Notebook on a two-helix minibinder against a ribosomal subunit interface protein

The target was the ribosomal subunit interface protein from Actinomycetota, possibly one domain of it. Every structure and outcome below is a prediction model's reading of the interface, not a laboratory measurement.

Target sequence: MEVRVHARHVAVPPELRAMAEQKLEAIARLLPPDATADVEFSEERNPRIAASHIAEITIIVRGKVIRARAAESEFRDAMIHAVRNVRQEASDLHHRRRAHPHRGLKTA

Starting binder, 68 residues: SPEEEERDERILDRLDAILDALLAIMEEVIDSGAAGEEREEILDELDSIYDAVSEIYDRFRRWAEAKA

Modelled complex:
């Protein structure tokens, strides 16, 4: 899976970039090899909003979109929330794909 | 053998479940509202464990594929 990390008008430290890439590599194993992931870090401009650090993850797989956005007081925190959300959806897709390709769910 | 392949998949599923649990623990630490150096150290340690389990997953998968 190709992983791209972007920043919109904010600096992304190399450590944060590496952390995002590492966590998404663990998710990549649950997805078809042609999946792509994009991580965008940005800041909320409204000073009244305390959770100003935004992470958004978009995974495109076979024409489907898995997306999560989180806002926290630090980018690391927002990234962890967004990663968990997309991982849960990727895990669900992986299990459906393994169980039965033409049925999304199989009851025992 | 089909039985060995099923066991390998079960092991990978359990390793994947550990990665999810580590993320869930990190989320709970973040959501606790605690702040300061101790919080950051706990998150750093959980992240190190996450990376180690992720590496174990990859090593096991490569080994299982070489047997197949």
């Amino acid at each position: 899976m190709e992983v791209r990390v972007h920043a919109r008008h904010v600096a992304v430290p190399p450590e944060l970039r590496a952390m995002a890439e590492q966590k998404l590599e663990a998710i990549a194993r649950l997805l078809p090899p042609d999946a792509t992931a994009d991580v965008e870090f940005s800041e909320e401009r409204n000073p009244r909003i305390a959770a100003s650090h935004i992470a958004e993850i978009t995974i495109i797989v076979r024409g489907k979109v898995i997306r999560a956005r989180a806002a926290e007081s630090e980018f690391r925190d927002a990234m962890i929330h967004a990663v968990r959300n997309v991982r849960q959806e990727a895990s669900d897709l992986h299990h459906r794909r393994r169980a039965h390709p033409h049925r999304g769910l199989k009851t025992a | 053998s089909p039985e060995e392949e099923e066991r390998d998949e079960r092991i990978l599923d359990r390793l994947d479940a550990i990665l999810d649990a580590l993320l869930a623990i990190m989320e709970e630490v973040i959501d606790s509202g605690a702040a300061g150096e101790e919080r950051e150290e706990i998150l750093d340690e959980l992240d190190s464990i996450y990376d180690a389990v992720s590496e174990i997953y990859d090593r096991f998968r490569r080994w299982a594929e070489a047997k197949a």

The starting design laid two helices against a largely helical face of the target, rich in arginine. On helix 1, the binder's Asp13, Asp16, Asp20 and Glu27 paired with target arginines, while Leu19, Leu23, Met26 and Ile30 made the greasier contacts, several around target Val83 and Ile80. On helix 2, Glu40 and Asp44 faced target Arg76, Arg39 faced target Asp77, Asp47 faced target Lys23, and Ser54, Tyr57 and Asp58 gathered at target Arg29. This design was the first baseline. Each variant was compared with the baseline of the moment, and replaced it only if it ranked better.

The first variant carried one swap, E27A, in the later half of helix 1. The predicted effect was positive, and Ala27 entered the baseline. Glu27 had formed a salt bridge with target Arg84 and a hydrogen bond with target His81; Ala27 only grazed those residues and Ile80. Binder Asp20 also lost its salt bridge with Arg84, while Ile30 gained packing on His81. The contact list alone would not foretell a gain. One inference is that a small, uncharged side chain avoids the cost of burying a charge here.

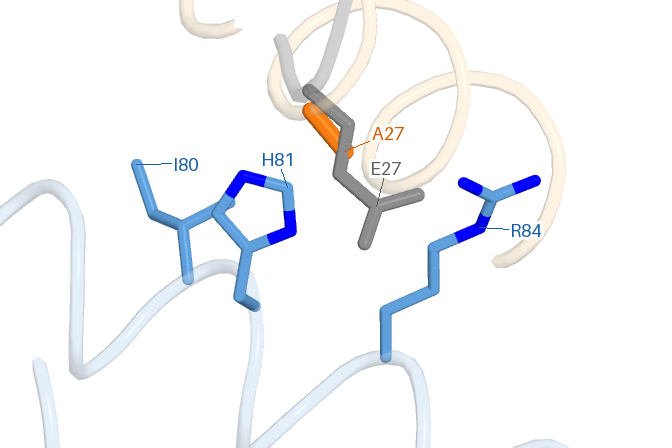
Close-up of E27A, old side chain gray and new one orange, with target Ile80, His81 and Arg84 in blue. Only one of the repeated predictions is pictured each time, with dashes for its possible hydrogen bonds; the text counts only contacts that most of the models share.

The next variant carried L23Y and I30F, both on helix 1. Predicted binding was far weaker, and the baseline stood. Leu23 had packed on target Lys23, Val83, Arg84 and Arg87, and Ile30 on target Asp77, Ile80 and His81. With both swaps in place, the model could not settle on a reliable placement, so no new contacts can be read. The added aromatic bulk may not fit this surface, though the pair does not show which swap did the harm.

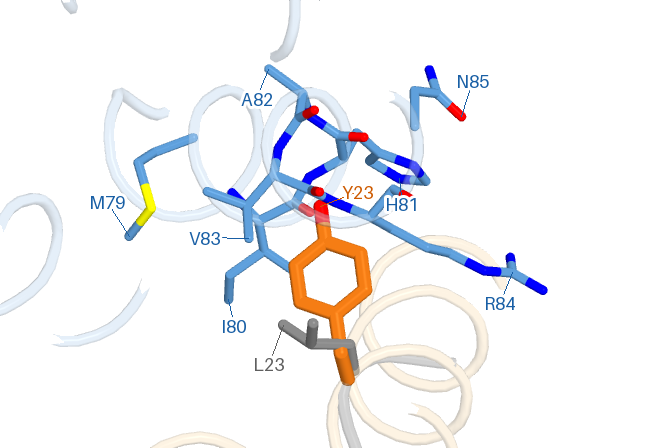
Close-up of L23Y laid onto the earlier design's pose, with target residues including Ile80, Val83 and Arg84.

A27K and D31N came next, again on helix 1. The modelled interface deteriorated badly, and the baseline was kept. Ala27 had sat lightly beside target Ile80, His81 and Arg84; Asp31 had hydrogen-bonded to target His81 despite lying close to the like-charged Glu72. The variant had no dependable pose. A plausible reason is that Lys27 brought positive charge towards Arg84, but the part played by D31N remains unknown.

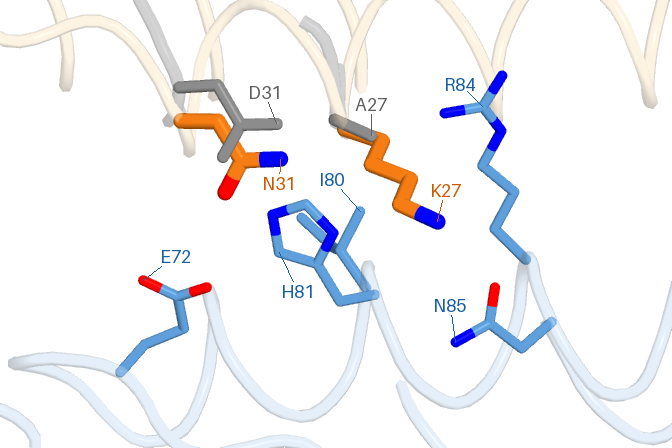
Close-up of A27K and D31N laid onto the earlier design's pose, with target Glu72, Ile80, His81, Arg84 and Asn85.

The following variant joined D16N on helix 1 to S54N on helix 2. Predicted binding was stronger, and both swaps were carried forward. Asp16 had held target Arg87 through a salt bridge and a backbone hydrogen bond; Asn16 kept the backbone bond and added a side-chain hydrogen bond in place of the salt bridge. At position 54, the side-chain hydrogen bond to target Arg29 survived the swap, though the backbone one did not. Asparagine's neutral, polar side chain seems to suit these arginine-lined spots, but the two swaps were not separated.

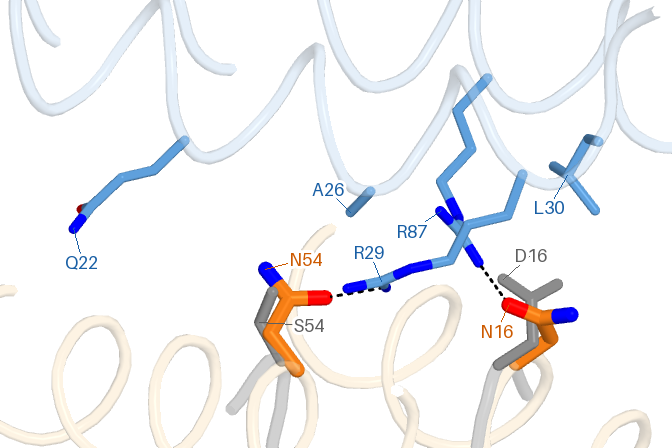
Close-up of S54N and D16N, with target Gln22, Ala26, Arg29, Leu30 and Arg87.

I30M on helix 1 was then paired with D51L on helix 2. The predicted effect was negative, so neither swap was kept. Met30 still packed on target Asp77 and Ile80 and added His81, while Leu51 packed on target Gln22, which Asp51 had only brushed. Elsewhere, binder Leu43 gave up packing on target Arg76 for a backbone hydrogen bond to it, and Asp47 lost its contact with target Met19. More contact at the swapped positions did not help; perhaps a greasy leucine is poorly matched to polar Gln22.

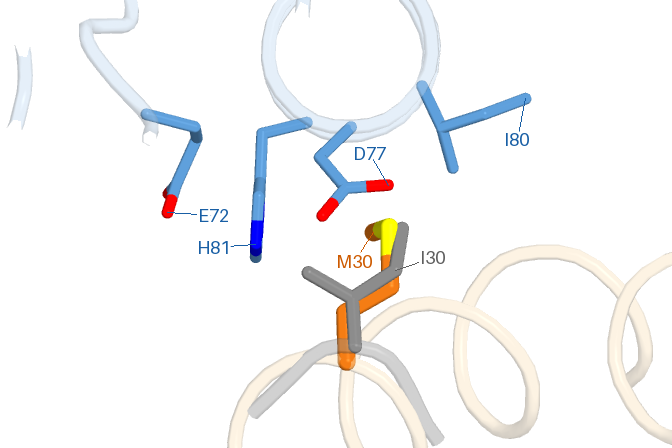
Close-up of I30M, with target Glu72, Asp77, Ile80 and His81.

N16Y and D44E formed the next variant, one swap on each helix. It ranked far worse than the baseline, which stayed unchanged. Asn16 had made backbone and side-chain hydrogen bonds to target Arg87. Tyr16 packed on Arg87 and target Leu30 but made neither bond. Glu44, though still acidic, lost the slight contact that Asp44 had with target Arg76. The lost hydrogen bonds at position 16 are a likely part of the cause, though D44E may have contributed.

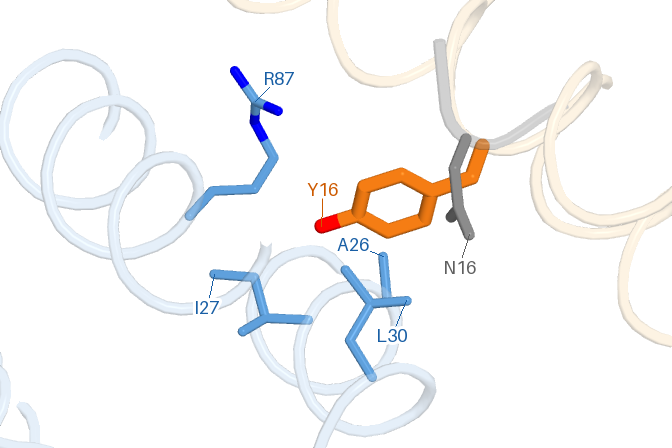
Close-up of N16Y, with target Ala26, Ile27, Leu30 and Arg87.

In the next variant, A27S on helix 1 was combined with N54D on helix 2. Predicted binding was weaker, and the baseline held. On paper the contacts looked richer: Ser27 hydrogen-bonded to target His81 and Arg84, and Asp54 exchanged a hydrogen bond with target Arg29 for a salt bridge. Ile30 also packed on His81. These contacts do not explain the decline, and nothing here assigns it to either swap.

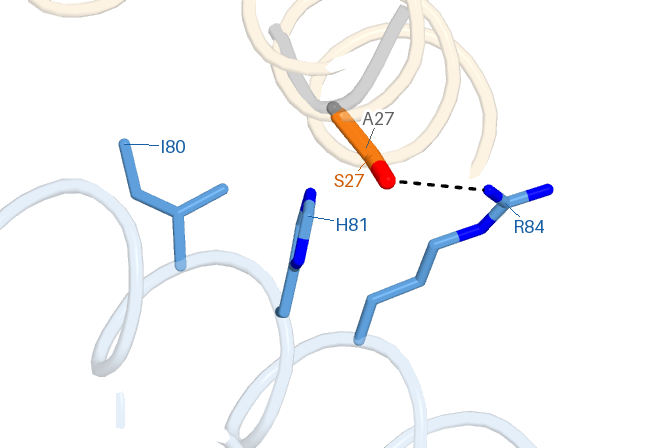
Close-up of A27S, with target Ile80, His81 and Arg84.

D47L and Y57W, both on helix 2, were tried together. The modelled interface became far worse, and the swaps were dropped. Asp47 had a salt bridge with target Lys23 and packed on target Met19; Leu47 kept Met19 and reached Ile80, but could not pair with the lysine. Trp57 packed on target Arg29 just as Tyr57 had. Asp51 picked up a salt bridge with Lys23, while Asp58 lost its own with Arg29. Weakened charge pairing is the simplest inference, with the two swaps left unseparated.

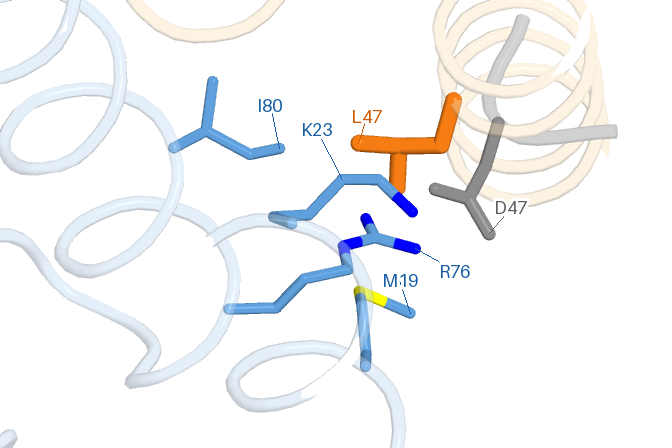
Close-up of D47L, with target Met19, Lys23, Arg76 and Ile80.

Next came I30K on helix 1 with D58E on helix 2. Predicted binding fell sharply, leaving the baseline in place. Ile30 had packed on target Asp77 and Ile80, and Asp58 had formed a salt bridge with target Arg29. The model gave no trustworthy placement for the variant. Lysine could in principle attract Asp77, but its charge is a poor match for greasy Ile80, which may have mattered more. The effect of D58E, which preserves the charge, cannot be told apart.

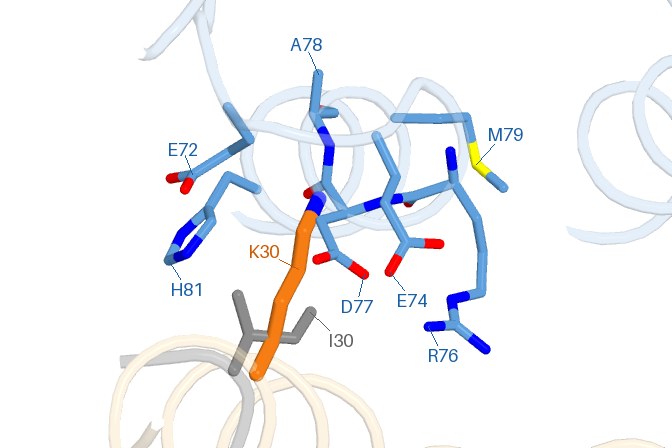
Close-up of I30K laid onto the earlier design's pose, with target residues including Glu74, Asp77 and His81.

N16E and N54F were then introduced, one on each helix. The predicted effect was negative, and the baseline stayed. The binder also settled in a different pose: Glu16 formed salt bridges with target Lys23 and Arg76, and Phe54 packed on target Ile80, His81 and Arg84. The hydrogen bonds that Asn16 had made to Arg87, and Asn54 to Arg29, were gone. Since the whole binder had moved, the new contacts are not a like-for-like test of either side chain.

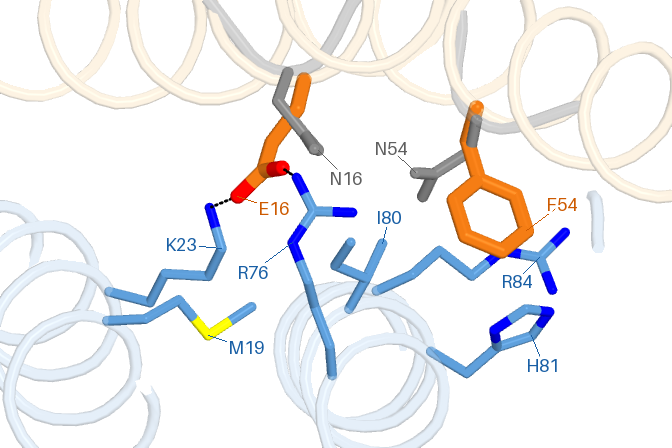
Close-up of N16E and N54F, the old binder laid onto the new pose, with target residues including Lys23, Arg76, Ile80 and Arg84.

I30V on helix 1 and D51N on helix 2 made up the next variant. The modelled interface improved, and both swaps joined the baseline. Val30 packed on target Asp77 and Ile80, exactly the residues Ile30 had touched. Asn51 formed a hydrogen bond with target Lys23, where Asp51 had merely skimmed Gln22. That new polar contact is a reasonable explanation, but the shorter valine may have helped too.

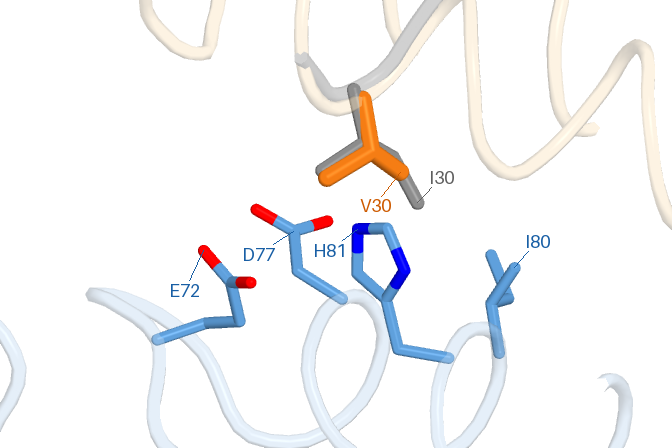
Close-up of I30V, with target Glu72, Asp77, Ile80 and His81.

Two helix 1 swaps followed, L19W and D31H. Predicted binding was far weaker, and the baseline was unchanged. Leu19 had packed on target Arg87, and Asp31 had hydrogen-bonded to target His81 near Glu72. No firm pose emerged for the variant. Tryptophan's much greater size may have been hard to accommodate, though D31H also removed an acidic side chain, and either could be responsible.

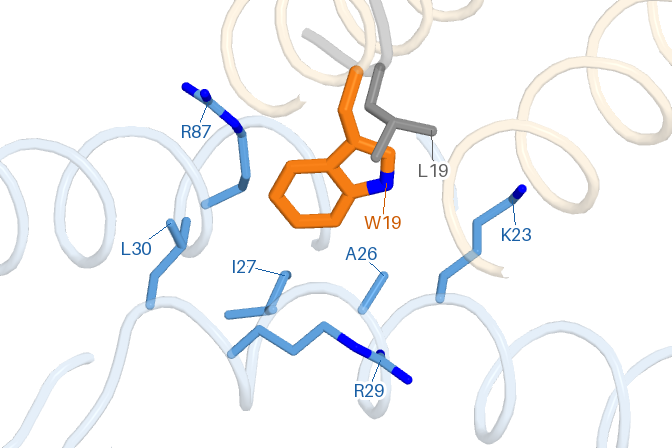
Close-up of L19W, with target residues including Ala26, Leu30 and Arg87.

L19W appeared again, this time with L43K on helix 2. The predicted effect was strongly negative, and the baseline remained. Here Trp19 did find contacts, packing on target Ala26 and Arg87. Lys43 formed salt bridges with target Glu74 and Asp77, but it lay near the like-charged Arg76 and lost the packing that Leu43 had on Ile80. That crowding of positive charge may have cost more than the new pairings returned, though Trp19 could equally be at fault.

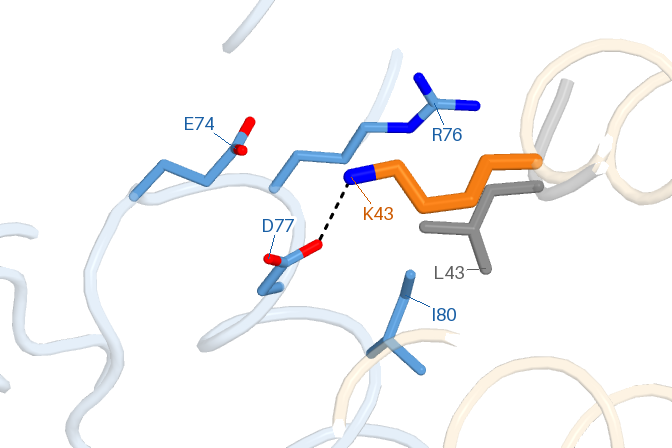
Close-up of L43K, with target Glu74, Arg76, Asp77 and Ile80.

D20I and I25L, both on helix 1, were tested next. Predicted binding was stronger, and the baseline took on both. Asp20 had a salt bridge with target Arg87; Ile20 instead packed on Arg87 and Gln88. Position 25 touched nothing on the target before or after. Asn16 gained packing on target Leu30 and a hydrogen bond to Ser91, and Ala27 packed on His81, although Asn54 lost its hydrogen bond to Arg29. Greasy contact with the carbon-rich part of Arg87 may have outweighed the lost charge pair, but I25L was never tested apart.

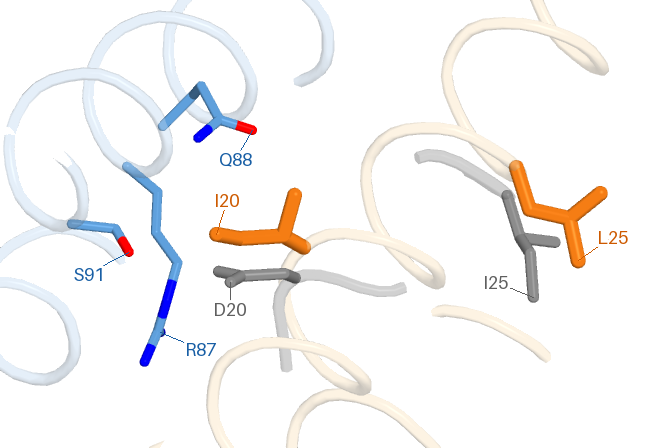
Close-up of D20I and I25L, with target Arg87, Gln88 and Ser91.

The next variant set R39K beside E45A on helix 2. The predicted effect was negative, and the baseline was retained. Lys39 kept the salt bridge with target Asp77 that Arg39 had made, and position 45 had no steady contact with the target in either form. The recorded losses lay elsewhere: Ala27 no longer packed on His81, and Asn54 lost a hydrogen bond to Arg87. Nothing at the swapped positions accounts for the result.

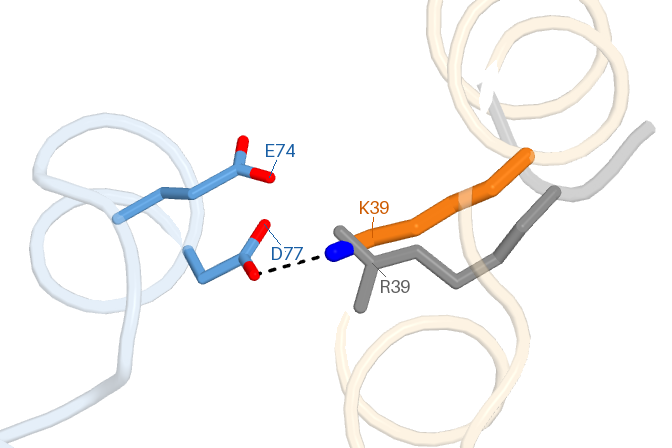
Close-up of R39K, with target Glu74 and Asp77.

E9W, near the start of helix 1, was joined with D58Y on helix 2. The variant ranked far worse, and the baseline stood. Trp9 packed on target Arg98, which Glu9 had only lightly met. Tyr58 packed on target Arg29 and hydrogen-bonded to the backbone of Ala26, but the salt bridge from Asp58 to Arg29 was gone, as was the one from Asp13 to Arg98. Removing two acids from an arginine-rich surface is a likely cause, with the shares of the two swaps unknown.

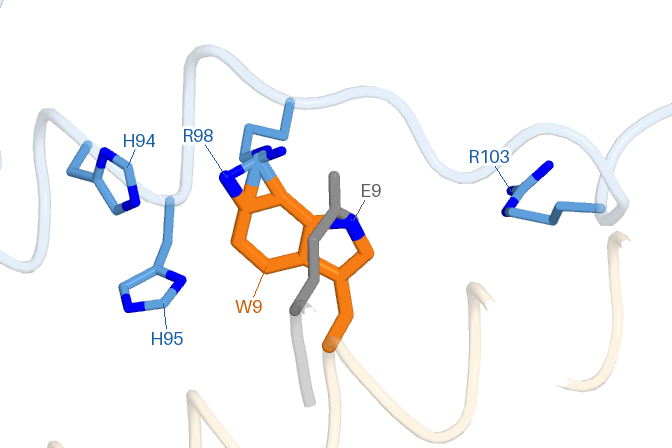
Close-up of E9W, with target His94, His95, Arg98 and Arg103.

The overall best was therefore the baseline carrying E27A, D16N, S54N, I30V, D51N, D20I and I25L. It ranked far better than the starting design, and the model was confident in its predicted interface.

Final binder sequence: SPEEEERDERILDRLNAILIALLALMAEVVDSGAAGEEREEILDELDSIYNAVNEIYDRFRRWAEAKA

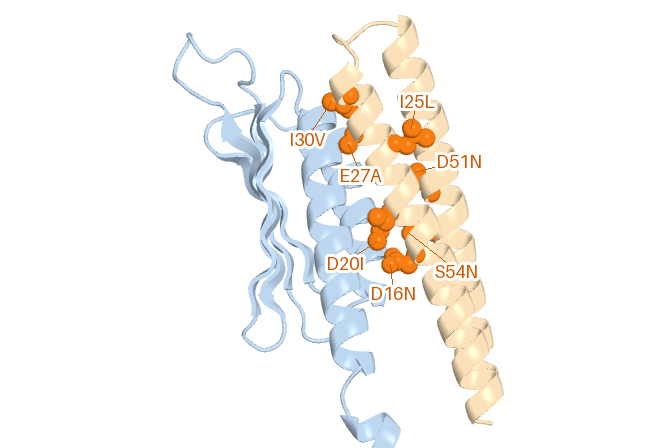
The whole final complex, target pale blue and binder pale orange, with the side chains that differ from the start shown as orange spheres.

What the predictions favor on this target is a modest greasy strip flanked by well-placed polar and acidic groups. On helix 1, Leu19, Ile20, Leu23, Met26 and Val30 carry the strip, over target Arg87, Gln88, Val83, Ile80 and Asp77. Medium-sized aliphatic side chains look best there: variants with Trp19, or with Tyr23 and Phe30 together, fell far behind, as did one with Lys30, though always alongside another swap. Position 27 favors alanine; replacing glutamate with it was the one swap tested alone, while lysine and serine came in losing pairs.

Asparagine is favored at 16, 51 and 54, where it can hydrogen-bond to target Arg87, Ser91 and Lys23. Acids remain useful at 13, 44, 47 and 58, facing Arg98, Arg76, Lys23 and Arg29, and variants that altered 44, 47 or 58 all ranked far worse, again in pairs. Arg39 is worth keeping opposite Asp77, and Leu43 over Ile80. Best avoided are bulky aromatics on the helix 1 strip and added positive charge near the target's arginines. Nor should contacts simply be counted: losing a salt bridge accompanied several predicted gains, and new contacts accompanied several predicted losses.